# Mutations in an antibody Fv against a Halobacteriales protein phosphatase

The target was a protein phosphatase from Halobacteriales.

Target sequence: MHRVAENLHVGGLDAAGDGAALRAAGIETVVGLTHDPSTGGYPDGVRVVREPMVDGPRNDATAFERVVDATRGTLAAGERTLVHCSAGSSRSVTVAAAALAGVTDRGLAAALGAVLSRRPPADPHPAPVRRANPIRGGRGWRALPYHN

Starting Fv, numbered sequentially along each chain: VH: EVKLHQSGAELVNPGASVKISCKAPGYTSTSFLIEWVKQRPGHGLEWIGEIRVSKGTTNYNEKFKDKATFTADTSSNTAYMQLSSLTSDDSAVYYCAKLRITYWGQGTTVTVSS VL: DIELTQSPSSMYASLGERVTITCKASQDIRWHLNWFQQKPGKSPKTLIYHARNLADGVPSRFSGSGSGQDYSLIISSLEFEDMGIYYCLQLYSTPYTFGGGTKLELK

Here is the predicted structure of the unmutated complex.
């Protein structure tokens, strides 16, 4: 897994299943986007948000929005968070970027650039990236009322 | 599994102050928020406010701004809440919580004597 | 402040029955809602966080649903150990606020 911002990590199933690595990084919350949980489960004491989703244009918009809101909440609270999908290259990159954009009040392009520069395997599918643009800003996308 | 550890019950005189502690386990990130909640029979649960332990920054419910004072000790992962000018209305169970109020402490009962 | 209205305030149900408890928010809270159970003399036990995520160690008969202003806690088949008071809590906007509770009693 790679740290892509303060308290934000992106990875795949191998990282999500590595209890020693999660403890070493101090991960408190895992956002899991795979249909099956991590291999061997998550370590005790880790809070898990599960939102299984497919990559590409059939990605469910409500599921995507719900998990981005959850991730924004963990970042606003200062929780050390891992967002993971299977390979850590698409779904988790886009969710992390959308959440980072919302917490930091920056454009999706800038937030995505920050994630891409710190996660070398990142190669997100364009369809969920296009969906993430309407999620930032406007009514209903207001940030939580405090910052770190 | 990992639990917040609160200080023991307090019996105090009206007008006095009390300080309640809430210790997080050593595995916890030092940048975490601790939430404080009051519970009285017949009055439900009320959010008092929160403190970010690493920075000492606070956010109070306006209702409790003149009653509660939050402090923290980052070296021990411990948050504190001081209640001042105690009255019978302050007799309650007080909880700390973390991770967006997912994990709760065991509670601290404060009884203000007559 | 965001008001949470729980329904019902109390109820009786039989073992094995499906129980539904609702929580209505005074505004859209975008899934920032927890459910917790409290038994007499005990600290709260979180059941559901972020509207639908089951907390660790909570039986799979518990589930959460809803969006916007309307949320539900569902017990698919009531067990004796499920007796107690159930609360909702919003974490969308400070001050964070609680529902009035739902007391669940055996019929």
């Amino acid at each position: 897994m790679h740290r892509v911002a303060e308290n934000l990590h992106v990875g795949g199933l191998d990282a999500a299943g590595d209890g020693a690595a999660l403890r070493a990084a101090g991960i408190e919350t895992v956002v899991g986007l795979t249909h099956d949980p991590s291999t061997g489960g998550y370590p005790d004491g880790v809070r898990v948000v599960r939102e299984p989703m497919v990559d590409g244009p059939r990605n469910d918009a409500t599921a995507f929005e719900r998990v981005v809101d959850a991730t924004r909440g963990t970042l606003a609270a200062g929780e050390r968070t891992l967002v993971h999908c299977s390979a850590g290259s698409s779904r988790s990159v886009t969710v992390a970027a959308a959440a980072l954009a919302g917490v930091t009040d920056r454009g999706l392009a800038a937030a995505l650039g920050a994630v891409l520069s710190r996660r070398p395997p990142a190669d997100p599918h364009p369809a969920p990236v296009r969906r993430a643009n309407p999620i930032r800003g406007g009514r209903g996308w207001r940030a939580l009322p405090y910052h770190n | 599994e990992v639990k917040l550890h609160q200080s023991g019950a307090e019996l105090v005189n009206p007008g006095a102050s009390v300080k309640i502690s809430c210790k997080a386990p050593g595995y916890t990130s030092t940048s975490f928020l601790i939430e404080w909640v009051k519970q009285r029979p017949g009055h439900g649960l009320e959010w008092i406010g929160e403190i970010r332990v690493s920075k000492g920054t606070t956010n109070y419910n306006e209702k409790f701004k003149d009653k509660a004072t939050f402090t923290a000790d980052t070296s021990s992962n411990t948050a504190y809440m001081q209640l001042s000018s105690l009255t019978s209305d302050d007799s309650a169970v007080y909880y700390c919580a973390k991770l967006r109020i997912t994990y709760w402490g065991q509670g601290t009962t404060v009884t203000v004597s007559s | 402040d965001i008001e949470l209205t729980q329904s019902p305030s109390s109820m009786y149900a039989s073992l094995g029955e499906r129980v539904t408890i609702t929580c209505k928010a005074s505004q859209d809270i975008r899934w920032h809602l927890n459910w917790f159970q409290q038994k007499p003399g005990k600290s709260p036990k979180t059941l559901i966080y972020h509207a639908r995520n089951l907390a660790d160690g909570v039986p799979s008969r518990f589930s959460g649903s809803g969006s916007g202003q309307d949320y539900s806690l569902i017990i698919s088949s009531l067990e004796f150990e499920d007796m107690g008071i159930y609360y909702c809590l919003q974490l969308y906007s400070t001050p964070y606020t609680f529902g009035g509770g739902t007391k669940l009693e055996l019929k």

All structures and effects on binding described here came from prediction, and none was measured in a laboratory.

## Step 1. Light Y96L

Light Y96L replaced a CDR-L3 tyrosine that only grazed target Y146. Predicted affinity was essentially unchanged, and the starting design remained the reference, the design against which mutations were compared. The leucine made no persistent target contact, suggesting that the tyrosine ring had contributed little.

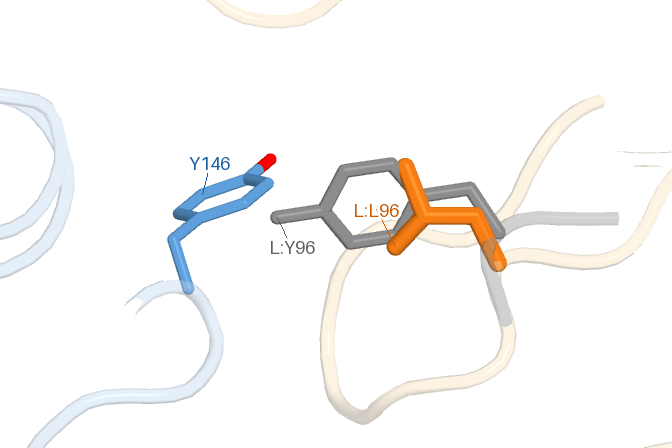
Light Y96L near target Y146, with the old side chain in gray, the new one in orange and the target in blue. Here and below, any dashes link polar atoms that lie close in one sampled model; the text counts only contacts that most of the models share.

## Step 2. Light Y49E

Light Y49E changed a framework tyrosine that lay against target R47 and V48 and hydrogen-bonded to the V48 backbone. Computed binding went down sharply, and the mutation was dropped. The complex could no longer be modelled reliably. Although glutamate can pair with arginine, it probably could not replace the ring's broad surface and the reach of its hydroxyl.

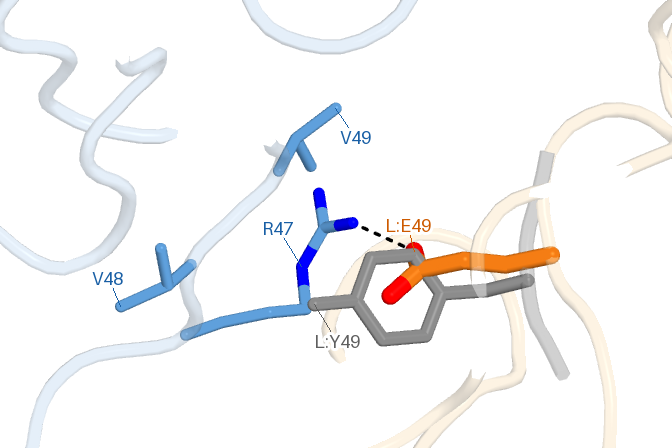
Light Y49E beside target R47, V48 and V49.

## Step 3. Light N53W

Light N53W altered a CDR-L2 asparagine that touched target V49 and hydrogen-bonded to the backbone of target R50. The calculation strongly disfavored it, so the asparagine stayed. No dependable binding arrangement emerged. Tryptophan may have been too bulky for a position so close to the target strand.

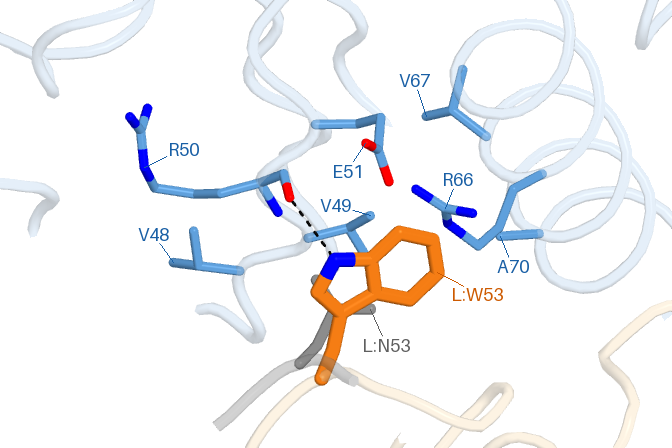
Light N53W with target V49, R50, R66 and their neighbors.

## Step 4. Heavy L33I and L99R

Heavy L33I changed a CDR-H1 leucine resting on target A77, and heavy L99R a CDR-H3 leucine against target E28 and E79. The pair was predicted to impair binding and was not retained.

The isoleucine kept target A77 and also reached target L144. The arginine formed a salt bridge with target E28, but heavy K98 lost its own bridge to that residue and the Fv shifted. The new charge may have merely displaced an existing partner, although neither mutation was tested alone.

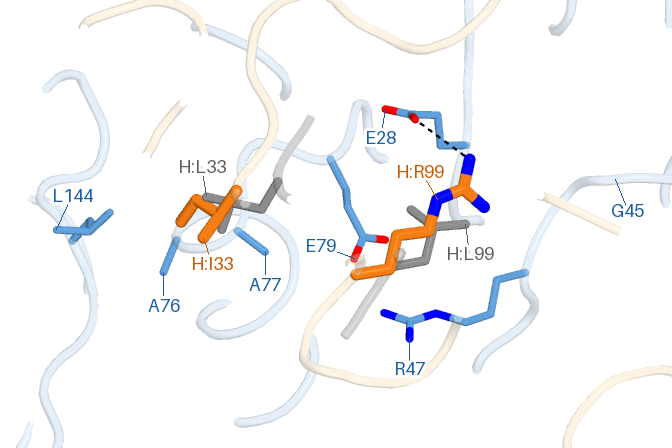
Heavy L99R and L33I with target E28, A77, E79 and L144.

## Step 5. Light Y49E and N53F

Light Y49E and N53F replaced two residues that lay along the target strand from R47 to R50, each hydrogen-bonded to its backbone. Predicted affinity fell steeply, and both were discarded. The Fv could not be placed with confidence. Light Y49E alone had caused a large loss, so the effect of the phenylalanine remained unknown.

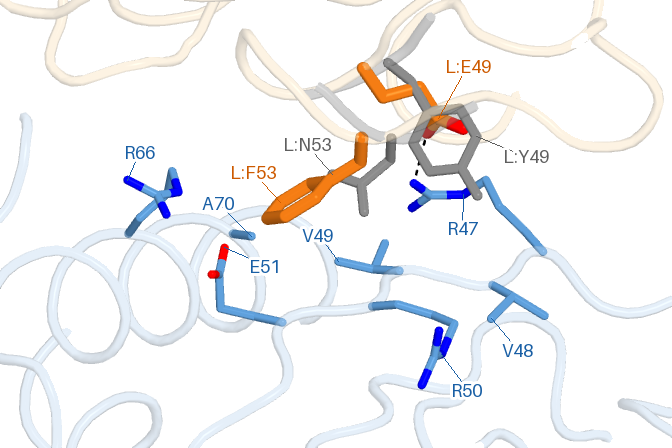
Light N53F and Y49E along target R47 to E51.

## Step 6. Heavy E50Y and R100Y

Heavy E50Y changed a CDR-H2 residue with no stable target contact, while heavy R100Y replaced a CDR-H3 arginine lying against target G73. This design was predicted to bind much worse, and the reference stood. Its placement was too uncertain to assign contacts. A rigid ring may have fitted poorly against the target helix, but either tyrosine could have been responsible.

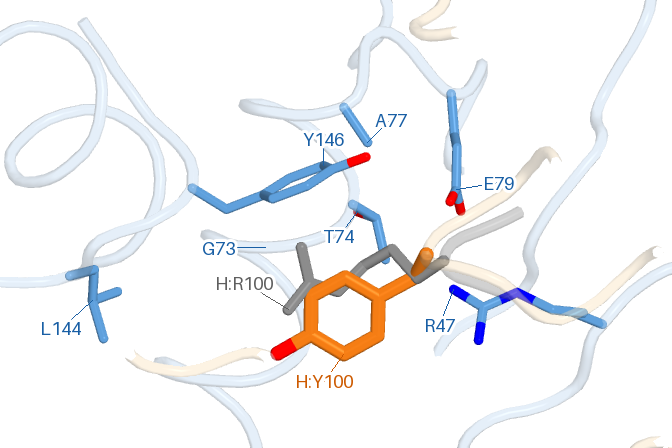
Heavy R100Y near target G73, T74, A77 and E79.

## Step 7. Heavy L99F and light L91F

Heavy L99F enlarged the leucine touching target E28 and E79, and light L91F a CDR-L3 leucine without a lasting contact. Computed binding stayed about level, and neither was kept.

Heavy F99 touched target E28 but not E79, and light F91 found no partner. The Fv shifted, giving heavy R100 a salt bridge to target E79 but also bringing it near the positive target R47. Such gains and losses may have cancelled.

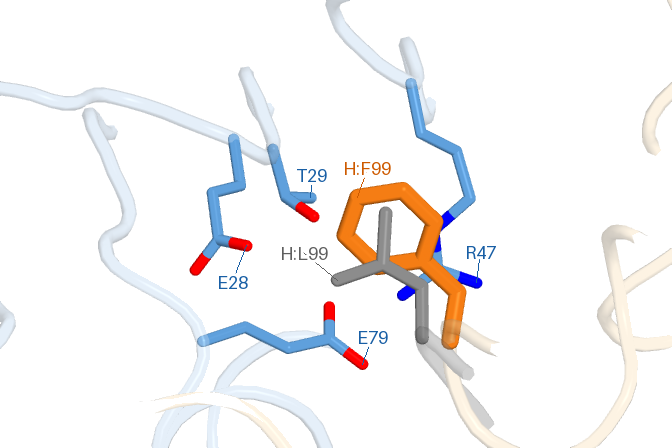
Heavy L99F among target E28, T29, R47 and E79.

## Step 8. Heavy K55S and L99N

Heavy K55S shortened a CDR-H2 lysine that had no regular target partner, and heavy L99N replaced the leucine against target E28 and E79. Together they were predicted to improve binding, and this design became the reference.

Heavy N99 hydrogen-bonded to target E79, and the backbones of heavy L33 and target A77 gained a hydrogen bond. Heavy S55 made no stable contact. A small, neutral amide plausibly suited this acidic patch better than leucine, phenylalanine or arginine, although a contribution from the serine could not be excluded.

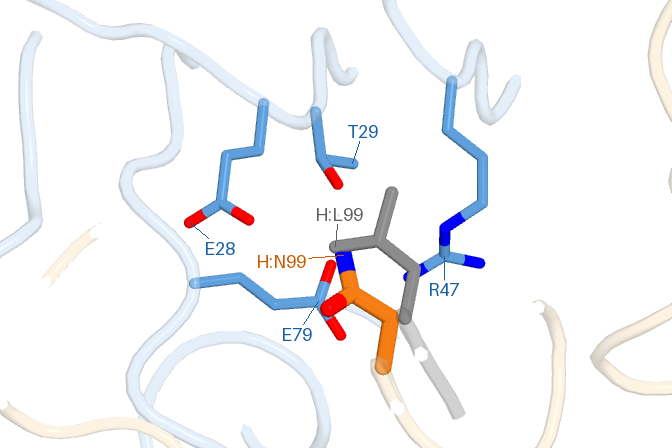
Heavy L99N among target E28, T29, R47 and E79.

## Step 9. Heavy T57S

Heavy T57S removed a methyl group from a CDR-H2 residue that did not consistently touch the target. The calculation showed no clear preference, so threonine was retained. Serine likewise made no lasting contact, which probably explained the neutral result.

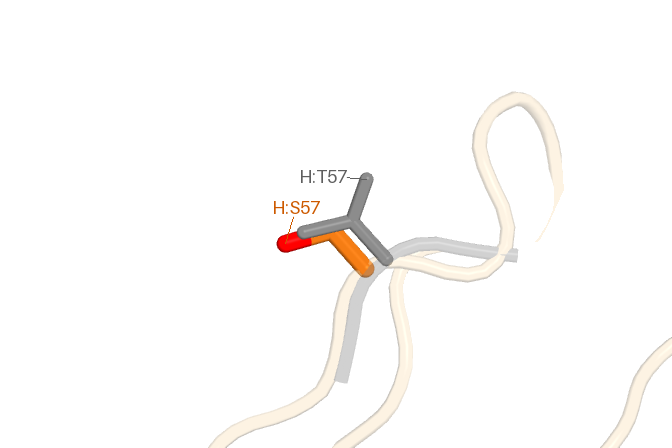
Heavy T57S, with no target residue close enough to be drawn.

## Step 10. Heavy I34M

Heavy I34M changed a CDR-H1 isoleucine with no persistent target contact. Predicted affinity rose, and the mutation joined the reference. Methionine did not engage the target either, so the contacts did not explain the gain. Altered packing beneath the loop was one possibility.

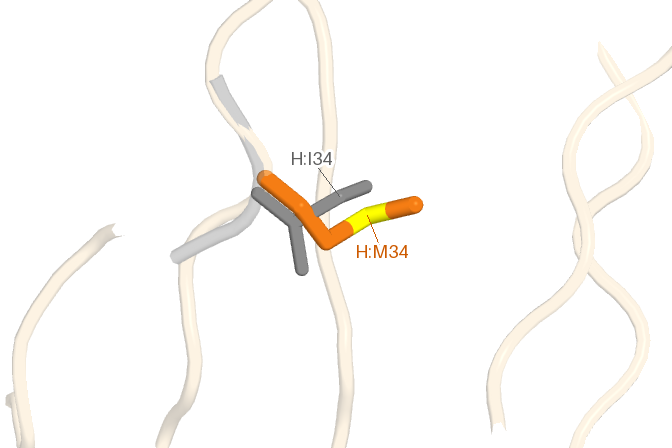
Heavy I34M, with no target residue near enough to show.

## Step 11. Heavy Y103E and light D56R

Heavy Y103E replaced a CDR-H3 tyrosine that brushed target G45 and R47, and light D56R reversed the charge of a CDR-L2 residue lacking a stable contact. The design was predicted to bind about as well as the reference and was set aside.

Heavy E103 had no regular partner. Light R56 formed a salt bridge with target D44 and hydrogen bonds to the backbone of target Y42, P43 and V46. The cost of desolvating and ordering the arginine, or of losing the tyrosine, may have offset these bonds.

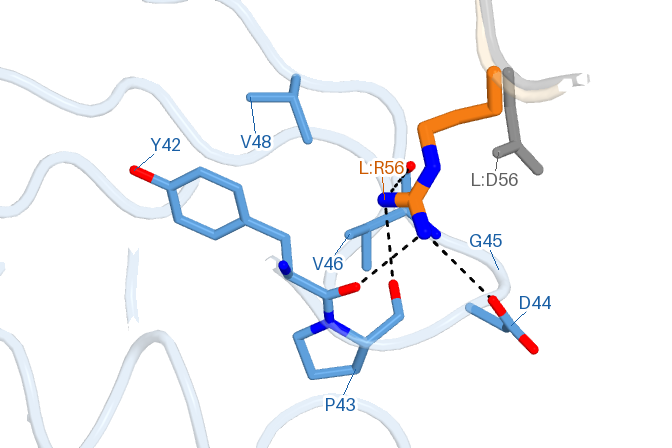
Light D56R beside target Y42, P43, D44 and V46.

## Step 12. Heavy N59Q and light L91M

Heavy N59Q lengthened a CDR-H2 asparagine that hydrogen-bonded to target H147, and light L91M changed a leucine with no consistent contact. Computed binding hardly moved, leaving the reference unchanged. Neither new side chain held a target contact. The bond to target H147 thus appeared dispensable, unless changes elsewhere compensated.

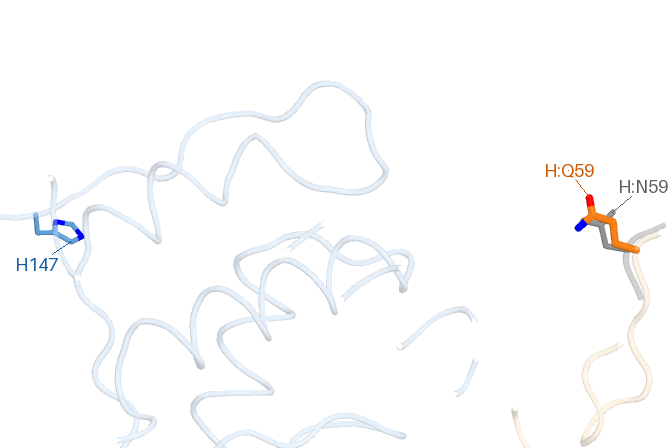
Heavy N59Q near target H147.

## Step 13. Heavy T102D and light H50N

Heavy T102D changed a CDR-H3 threonine resting on target R47. Light H50N replaced a CDR-L2 histidine that touched target D69 and A70 and hydrogen-bonded to the backbone of target R66. Predicted affinity stayed about the same, and neither mutation was carried forward.

Heavy D102 gained a salt bridge with target R47, whereas light N50 only skimmed target A70. The added charge pair may have been balanced by the lost helix contacts.

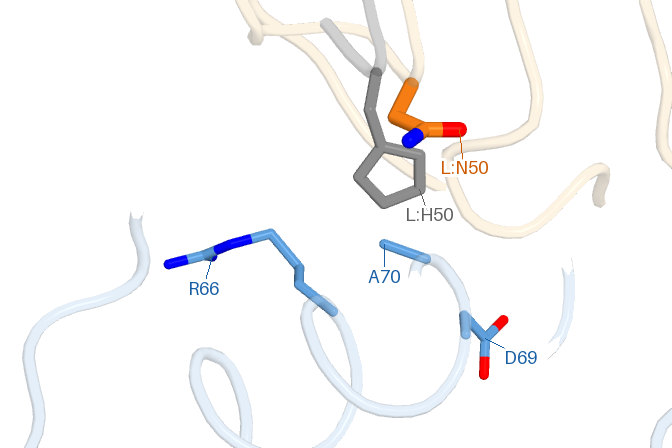
Light H50N facing target R66, D69 and A70.

## Step 14. Heavy R100N and light H32N

Heavy R100N replaced the arginine against target G73, and light H32N a CDR-L1 histidine against target D69. The calculation favored the pair, and both entered the reference.

Heavy N100 hydrogen-bonded to the backbone of target G73 and to target E79. Light N32 and H50 both gained hydrogen bonds to target D69, which lost its salt bridge with light R30. Compact amides probably matched the polar groups along this helix better than the larger residues had, though their separate contributions were not resolved.

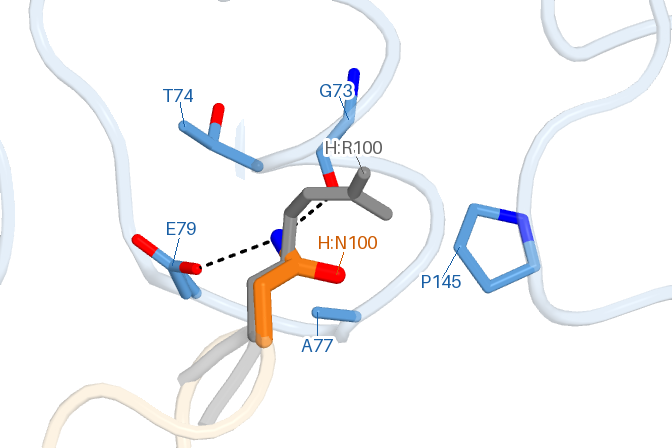
Heavy R100N near target G73, T74, A77 and E79.

## The resulting design

The best design carried heavy I34M, K55S, L99N and R100N with light H32N. It was predicted to bind far better than the starting Fv, and its interface was modelled with confidence.

Final sequence: VH: EVKLHQSGAELVNPGASVKISCKAPGYTSTSFLMEWVKQRPGHGLEWIGEIRVSSGTTNYNEKFKDKATFTADTSSNTAYMQLSSLTSDDSAVYYCAKNNITYWGQGTTVTVSS VL: DIELTQSPSSMYASLGERVTITCKASQDIRWNLNWFQQKPGKSPKTLIYHARNLADGVPSRFSGSGSGQDYSLIISSLEFEDMGIYYCLQLYSTPYTFGGGTKLELK

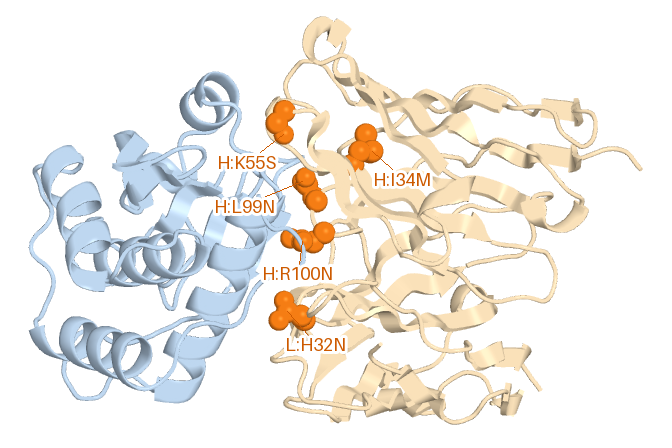
The final complex, with the target in pale blue, the Fv in pale orange and the mutated side chains as orange spheres.

## What the predictions favored

The predictions favored small, neutral hydrogen-bonding side chains facing the target's acids: asparagine at heavy 99 and 100 for target E28 and E79, and at light 32 for target D69. Around them, the final model retained salt bridges from heavy K98 to target E28 and from light R30 to target E65. Light W31, light H50 and heavy L33 supplied rings or hydrophobic surface against the target helix, while light Y49 and N53 held the neighboring strand. Methionine was preferred at heavy 34 without a direct contact.

The clearest things to avoid were glutamate in place of the ring at light 49 and tryptophan in place of the small amide at light 53. Designs with arginine at heavy 99 or tyrosine at heavy 100 were also disfavored, though each carried a second mutation. Extra salt bridges did not reliably raise predicted affinity.